The target was Enhancer of rudimentary homolog, from Tieghemiomyces parasiticus.

Target sequence: MGNHTILLVQPKDSSTRTYYDFANVSLMCEAITAMYERRLKKLNPRSEHINYHIDDLRKFIDNFSDISALVFNAQTVSYLPHDREWIKNSIYNHLKRLAQK

Starting antibody Fv, numbered sequentially along each chain: VH: EVQLVESGGSVVQPGRALRLSCAASGITLGDYAMYWVRQAPGKGLEWLGVIYGGSGSIYYADSVKGRFTISRDNSKNTLYLQMNSLRIEDTAVYYCAKSPSGRLINFGGMEVWGQGTTVTVSS VL: QSVLTQPRSVSGSPGQSVTISCTGTSSDGVYLDFVSWYQQHPGKAPKFMIYDVSKRASGVPDRFSGSKSGNTASLIISGLQAEDEADYYCSSVTPSGKSVFGGGTQLTVL

The two are predicted to dock like this:
Amino acid sequence: MGNHTILLVQPKDSSTRTYYDFANVSLMCEAITAMYERRLKKLNPRSEHINYHIDDLRKFIDNFSDISALVFNAQTVSYLPHDREWIKNSIYNHLKRLAQK
Amino acid sequence: EVQLVESGGSVVQPGRALRLSCAASGITLGDYAMYWVRQAPGKGLEWLGVIYGGSGSIYYADSVKGRFTISRDNSKNTLYLQMNSLRIEDTAVYYCAKSPSGRLINFGGMEVWGQGTTVTVSS
Amino acid sequence: QSVLTQPRSVSGSPGQSVTISCTGTSSDGVYLDFVSWYQQHPGKAPKFMIYDVSKRASGVPDRFSGSKSGNTASLIISGLQAEDEADYYCSSVTPSGKSVFGGGTQLTVL
């Protein structure tokens, strides 16, 4: 259960701008986490386990030149914008819920 | 069986340097977060720093930042603590530890500990 | 002072339960959601007991349990045995990648 979410990213310069859409915020968080974990796997191809701290993922997000999210709000029938800090907090809460299961 | 064995502890004078080693067996050290922790005589545990296996990030306690360096040599499956400018207050038992198995993201936890190696700094 | 505060000592009789507290402050950026607990007998290395607040490490008896309420994590030891006499430390991580230990609690079994 959740609201349609659009992730807007610019990893480097303006030519790298793109977007992704997700059924909800949780799926966006999974996708960003997967992006980082794929990068770690490429850097450590022999590792069977990826081990990192949340601060490493936060730094990964901070390295994007720009990143934001648009989350649908049914009450206003519009997308509400959210910044980089909101995205980082959403990912933290998502990963916390997964670790505590 | 996972084992961690610290070595390199000795008696040294203030201002000197010393390198501690932590040899790992039963795991590939580079897959885990690896920690250094010390305990001064009669005192509690003091976290010193960590190196993360996946990211390679290294973090230090403020008390040792700039004087101590954590490194590893994955080909020897060994973790190192280089201690420079040693002070009397660095006298302690030094432990290495590893993060829990089976976790993708590390939220802490020092699952396996070595037996410790003793460093004494005295003039 | 430590960001994580523990009582210096607690005591109990065999068969009883004791609780060891570990209190942090939300203003220091230390989240108690990932508290771990360690047992240390004299002259020995610490032993991993509890992680992620309430998960028992492999081989730890179920009479050891953990919980959290507000800014306080608790280690609960039920059915106290003589071998439980030891020092106990809580630990947590910060969002900045550092860790911290509590000051330690000496458990005496009377």

All structures and binding outcomes here were predicted by computation, and none was measured.

## Mutant 1

The first mutant carried heavy-chain Y32->W/S55->G. Y32 had grazed target N51, while S55 hydrogen-bonded to target D56. Predicted affinity was essentially unchanged, and the start remained the running best. W32 rested against target H49 and G55 had no stable contact, so gain and loss may have cancelled.

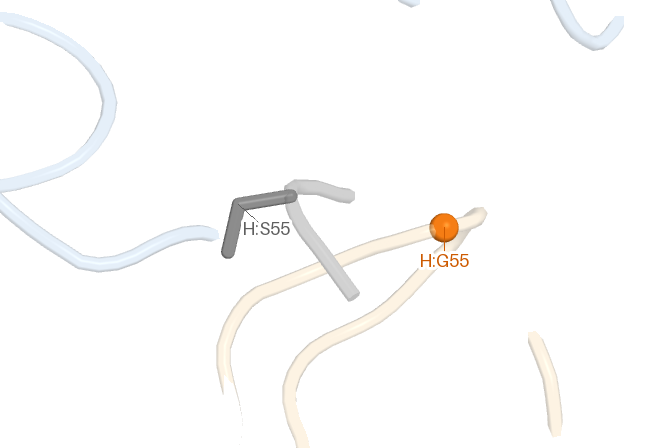
Heavy-chain S55->G, with the old binder overlaid on the new pose, old side chains gray, new ones orange and target residues blue, though none is near enough to appear here. In every panel, a dashed line is a polar contact in that particular model; the description keeps to bonds found in a majority of the models.

## Mutant 2

In heavy-chain G53->Q/N106->D, G53 had skimmed target N44 and N51, and N106 had leaned on N51 and paired backbones with target Y52. The swaps were expected to help, and became the running best. Q53 made a backbone hydrogen bond to N51 and D106 kept the pairing, although heavy-chain D31 left target S47. A firmer hold on this target loop may explain the gain.

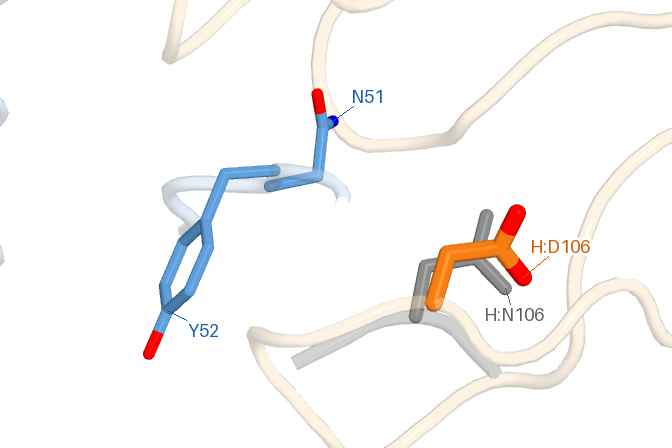
Heavy-chain N106->D beside target N51 and Y52.

## Mutant 3

Heavy-chain D106->S/light-chain P95->E altered the backbone partner of target Y52 and a proline at the fringe of target D55 and R58. Predicted affinity fell sharply. No reliable pose emerged, leaving the cause open, though losing proline could have loosened CDR-L3.

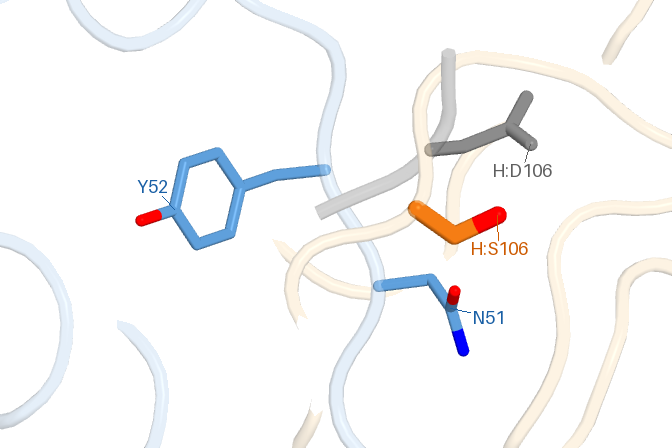
Heavy-chain D106->S with target N51 and Y52.

## Mutant 4

Heavy-chain A33->S/Q53->G involved two neighbors of target N51, which A33 had brushed and Q53 had hydrogen-bonded. This pair was expected to hurt greatly. The complex could not be modelled with confidence, so neither swap could be singled out.

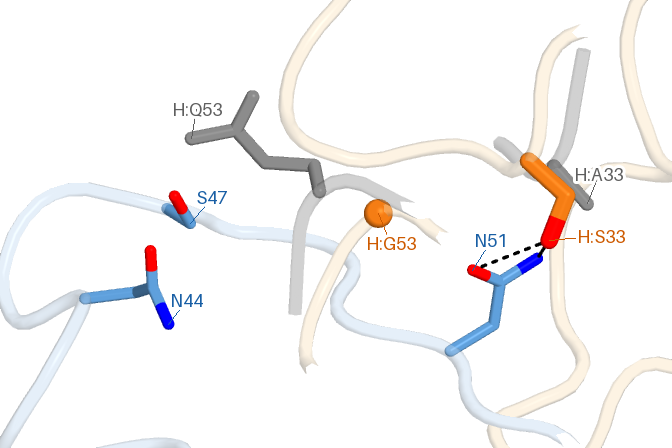
Heavy-chain Q53->G/A33->S near target N44, S47 and N51.

## Mutant 5

Heavy-chain D31->V/Q53->G again changed Q53, along with an aspartate that hydrogen-bonded to target H49 and N51 but lay near the like-charged E48. Predicted affinity was far lower, and the pose was uncertain. Valine would relieve repulsion but cannot form side-chain hydrogen bonds, which may have mattered more.

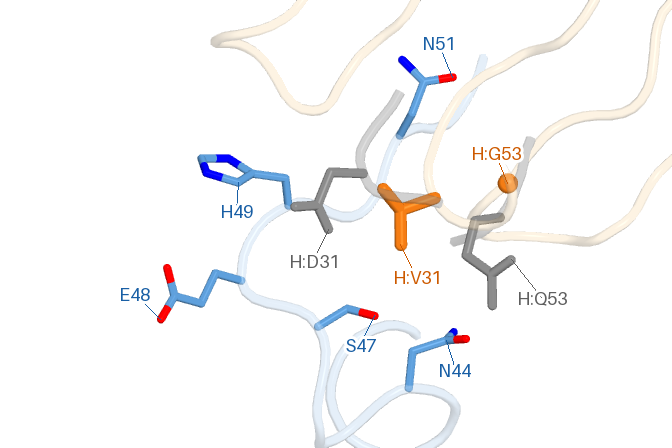
Heavy-chain D31->V/Q53->G facing target E48, H49 and N51.

## Mutant 6

Heavy-chain D106->H/light-chain Y31->A changed the residue paired with target Y52 and a ring lying against target Y92. The combination was expected to hurt. H106 preserved the backbone pairing, but A31 hardly reached Y92, and heavy-chain Y52 and I105 lost packing on target Y52 and I54, respectively. Poorer nonpolar coverage was a plausible cause.

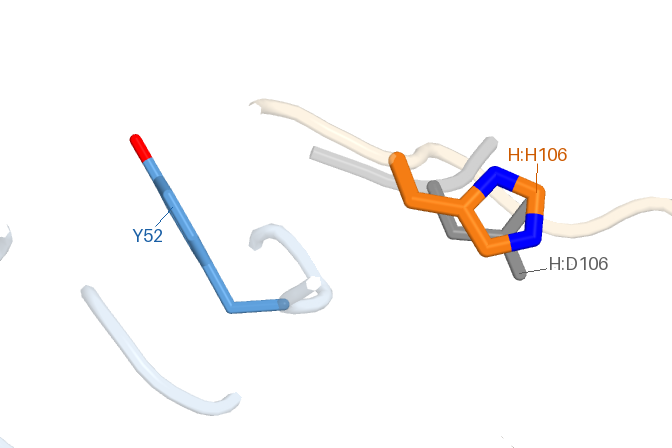
Heavy-chain D106->H next to target Y52.

## Mutant 7

Heavy-chain Q53->G/D106->H revisited the residues bonded to target N51 and Y52. Predicted affinity was lower than for the running best. H106 still paired with Y52, while G53 only grazed N44 and N51 and heavy-chain A33 picked up a backbone bond to N51. Every return to G53 had lost ground, suggesting a role for glutamine, although that reversal was never tested alone.

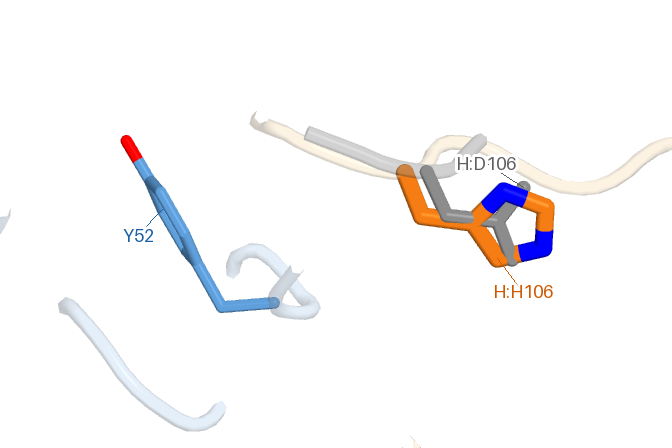
Heavy-chain D106->H alongside target Y52.

## Mutant 8

Light-chain D33->Y/F34->L changed CDR-L1 where it met a target helix. D33 had formed a salt bridge with K96 and hydrogen bonds with Y92 and Q100, while F34 covered Y92, K96 and A99. A large drop in affinity was predicted, with no dependable pose. Removing both the complementary charge and the broad phenyl face probably undermined this patch.

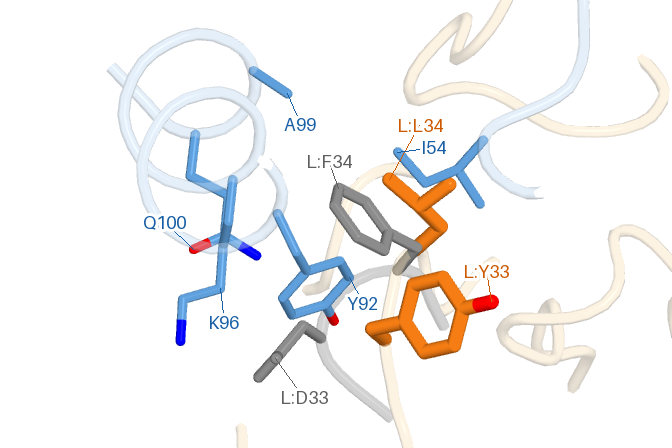
Light-chain D33->Y/F34->L overlaid on the earlier design's pose, with target Y92, K96, A99 and Q100.

## Mutant 9

In heavy-chain F107->L/light-chain G97->L, the phenylalanine had rested on target A99, and the glycine had just reached target H53 and D55. These swaps were expected to hurt badly. No convincing pose was found. Leucine may have filled the ring's space poorly, or crowded the glycine's site.

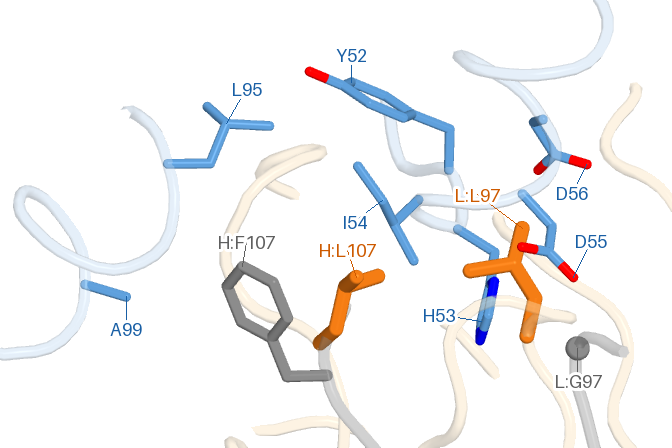
Heavy-chain F107->L/light-chain G97->L on the earlier design's pose, among target H53, D55, L95 and A99.

## Mutant 10

Next came heavy-chain D31->E/L104->K/I105->V. D31 had bonded to target H49 and N51 close to E48. In CDR-H3, L104 had lain against target E37 and I50 and paired backbones with target Y52, while I105 touched Y52 and I54.

Predicted affinity rose, making this the running best. K104 kept the pairing and formed a salt bridge with E37, V105 additionally reached target L95, and E31 held H49 and N51 without the close approach to E48. Better charge matching probably contributed, though the swaps were not separated.

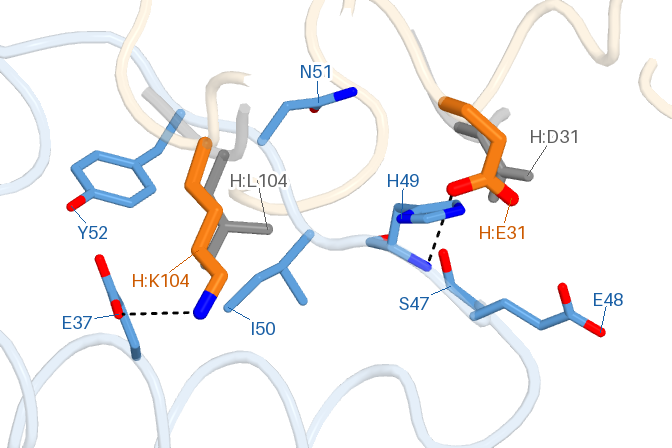
Heavy-chain D31->E/L104->K with target E37, E48, H49, N51 and Y52.

## Mutant 11

Heavy-chain S55->N/D106->E lengthened two side chains. S55 had hydrogen-bonded to target N51 and D56 and nestled against target Y52, the backbone partner of D106. Predicted affinity was much lower. E106 kept the pairing and added packing, but N55 only skimmed target Y36, L40 and D56, and nearby contacts with N51 rearranged. Since glycine at 55 had seemed tolerable, added bulk at either site was a likelier problem than the missing hydroxyl.

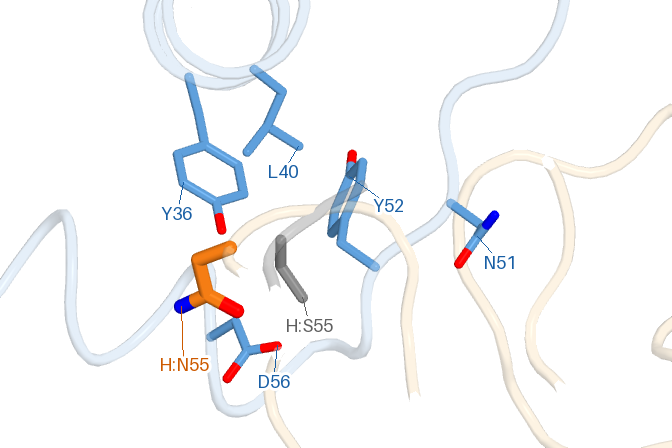
Heavy-chain S55->N amid target Y36, L40, N51, Y52 and D56.

## Mutant 12

Heavy-chain Y52->T/light-chain V93->L replaced a ring spread over target N51, Y52 and H53, and a valine with no lasting target contact. The pair was expected to help greatly, and became the running best.

T52 touched H53 and hydrogen-bonded to target D56, while L93 also reached H53. Heavy-chain Q53 now packed against target N51 and Y52 and hydrogen-bonded to N51, though heavy-chain E31 lost contacts with the loop. The smaller threonine may have let CDR-H2 settle closer while leucine supported H53.

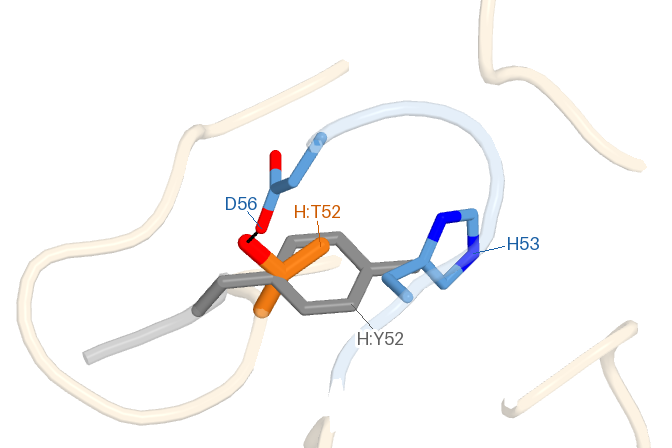
Heavy-chain Y52->T with target H53 and D56, the old binder overlaid on the new pose.

## Mutant 13

This mutant combined heavy-chain G56->A/R103->H with light-chain K55->S. G56 had grazed target D56, R103 had a backbone bond to target N51, and K55 had bonded to the backbone of target A99. Predicted affinity dropped steeply. A56 still only grazed D56, but H103 and S55 lost their predecessors' bonds, and heavy-chain Q53 lost its bond to N51. The binder had apparently loosened at both loop and helix.

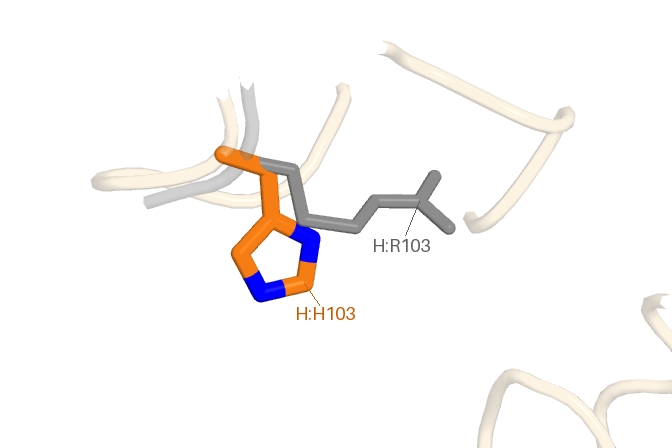
Heavy-chain R103->H, with no target residue near enough to be drawn.

## Mutant 14

In heavy-chain T52->H/Y59->R/V105->L, T52 had hydrogen-bonded to target D56, Y59 to the backbone of target D55, and V105 had fitted against target Y52, I54 and L95. The swaps were expected to hurt severely. The pose shifted: R59 formed salt bridges with D55 and D56 but approached the like-charged target K59, and L105 added contact with target H53. H52 lacked the D56 bond, and heavy-chain Q53 lost much of its hold. A ring at 52, like the earlier tyrosine, may have hindered close approach.

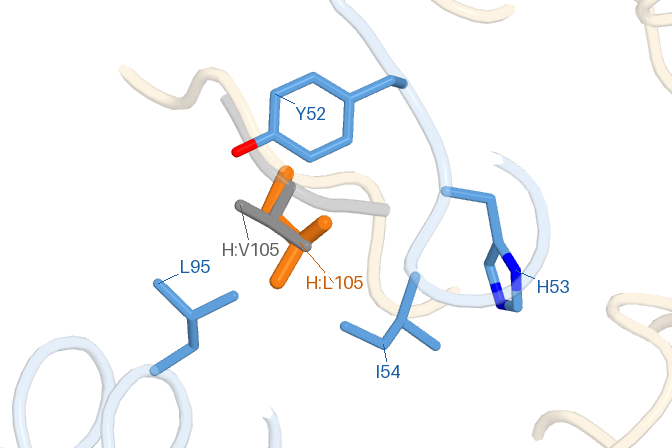
Heavy-chain V105->L against target Y52, H53, I54 and L95.

## Mutant 15

Heavy-chain G56->V/D106->E changed a glycine at the edge of target D56 and an aspartate that touched target H53 and paired backbones with Y52 and I54. Predicted affinity was far lower. E106 retained both pairings and bonded to target N51, but V56 made no stable contact, and heavy-chain Q53 lost contacts with target Y52 and H53. Either larger side chain could have displaced CDR-H2.

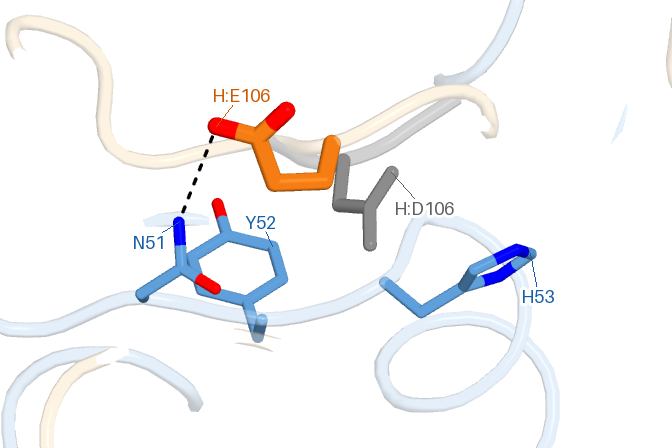
Heavy-chain D106->E near target N51, Y52 and H53.

## The best design

Mutant 12 was the overall best, with a confidently modelled interface and predicted affinity far above the start. It carried heavy-chain D31->E/Y52->T/G53->Q/L104->K/I105->V/N106->D and light-chain V93->L.

Final sequence: VH: EVQLVESGGSVVQPGRALRLSCAASGITLGEYAMYWVRQAPGKGLEWLGVITQGSGSIYYADSVKGRFTISRDNSKNTLYLQMNSLRIEDTAVYYCAKSPSGRKVDFGGMEVWGQGTTVTVSS VL: QSVLTQPRSVSGSPGQSVTISCTGTSSDGVYLDFVSWYQQHPGKAPKFMIYDVSKRASGVPDRFSGSKSGNTASLIISGLQAEDEADYYCSSLTPSGKSVFGGGTQLTVL

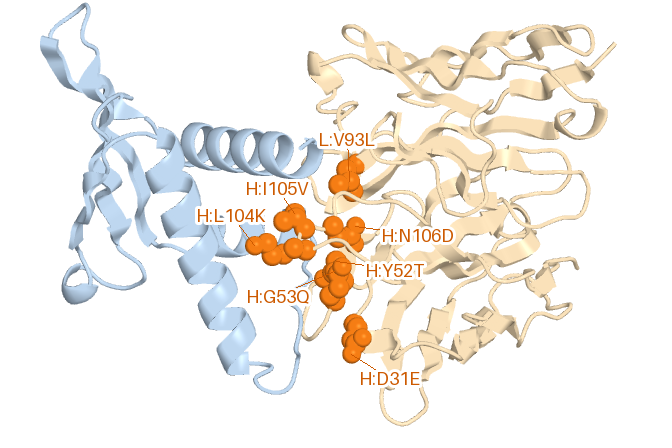
The final complex, with the target pale blue, the binder pale orange and side chains differing from the start as orange spheres.

The predictions favored a binder that gripped the target's I50–H53 loop and the adjoining helices together. CDR-H3 paired backbones with target Y52 and I54, with heavy-chain K104 answering target E37, compact nonpolar V105 meeting I54 and L95, and short, acidic D106 completing the pairing. In CDR-H2, small polar T52 and S57 suited target D56, Q53 suited N51, and Y59 held D55. Light-chain L93 supported target H53.

Along the target's Y92–A99 helix, the predictions favored aromatic rings at heavy-chain 107 and light-chain 31 and 34, an acid at light-chain 33 facing K96, and light-chain K55 reaching the A99 backbone. They disfavored removing those rings or charges, placing a ring at heavy-chain 52, enlarging heavy-chain 55 or 56, and replacing heavy-chain Q53 or D106. Because swaps always came in combination, each preference remained an inference.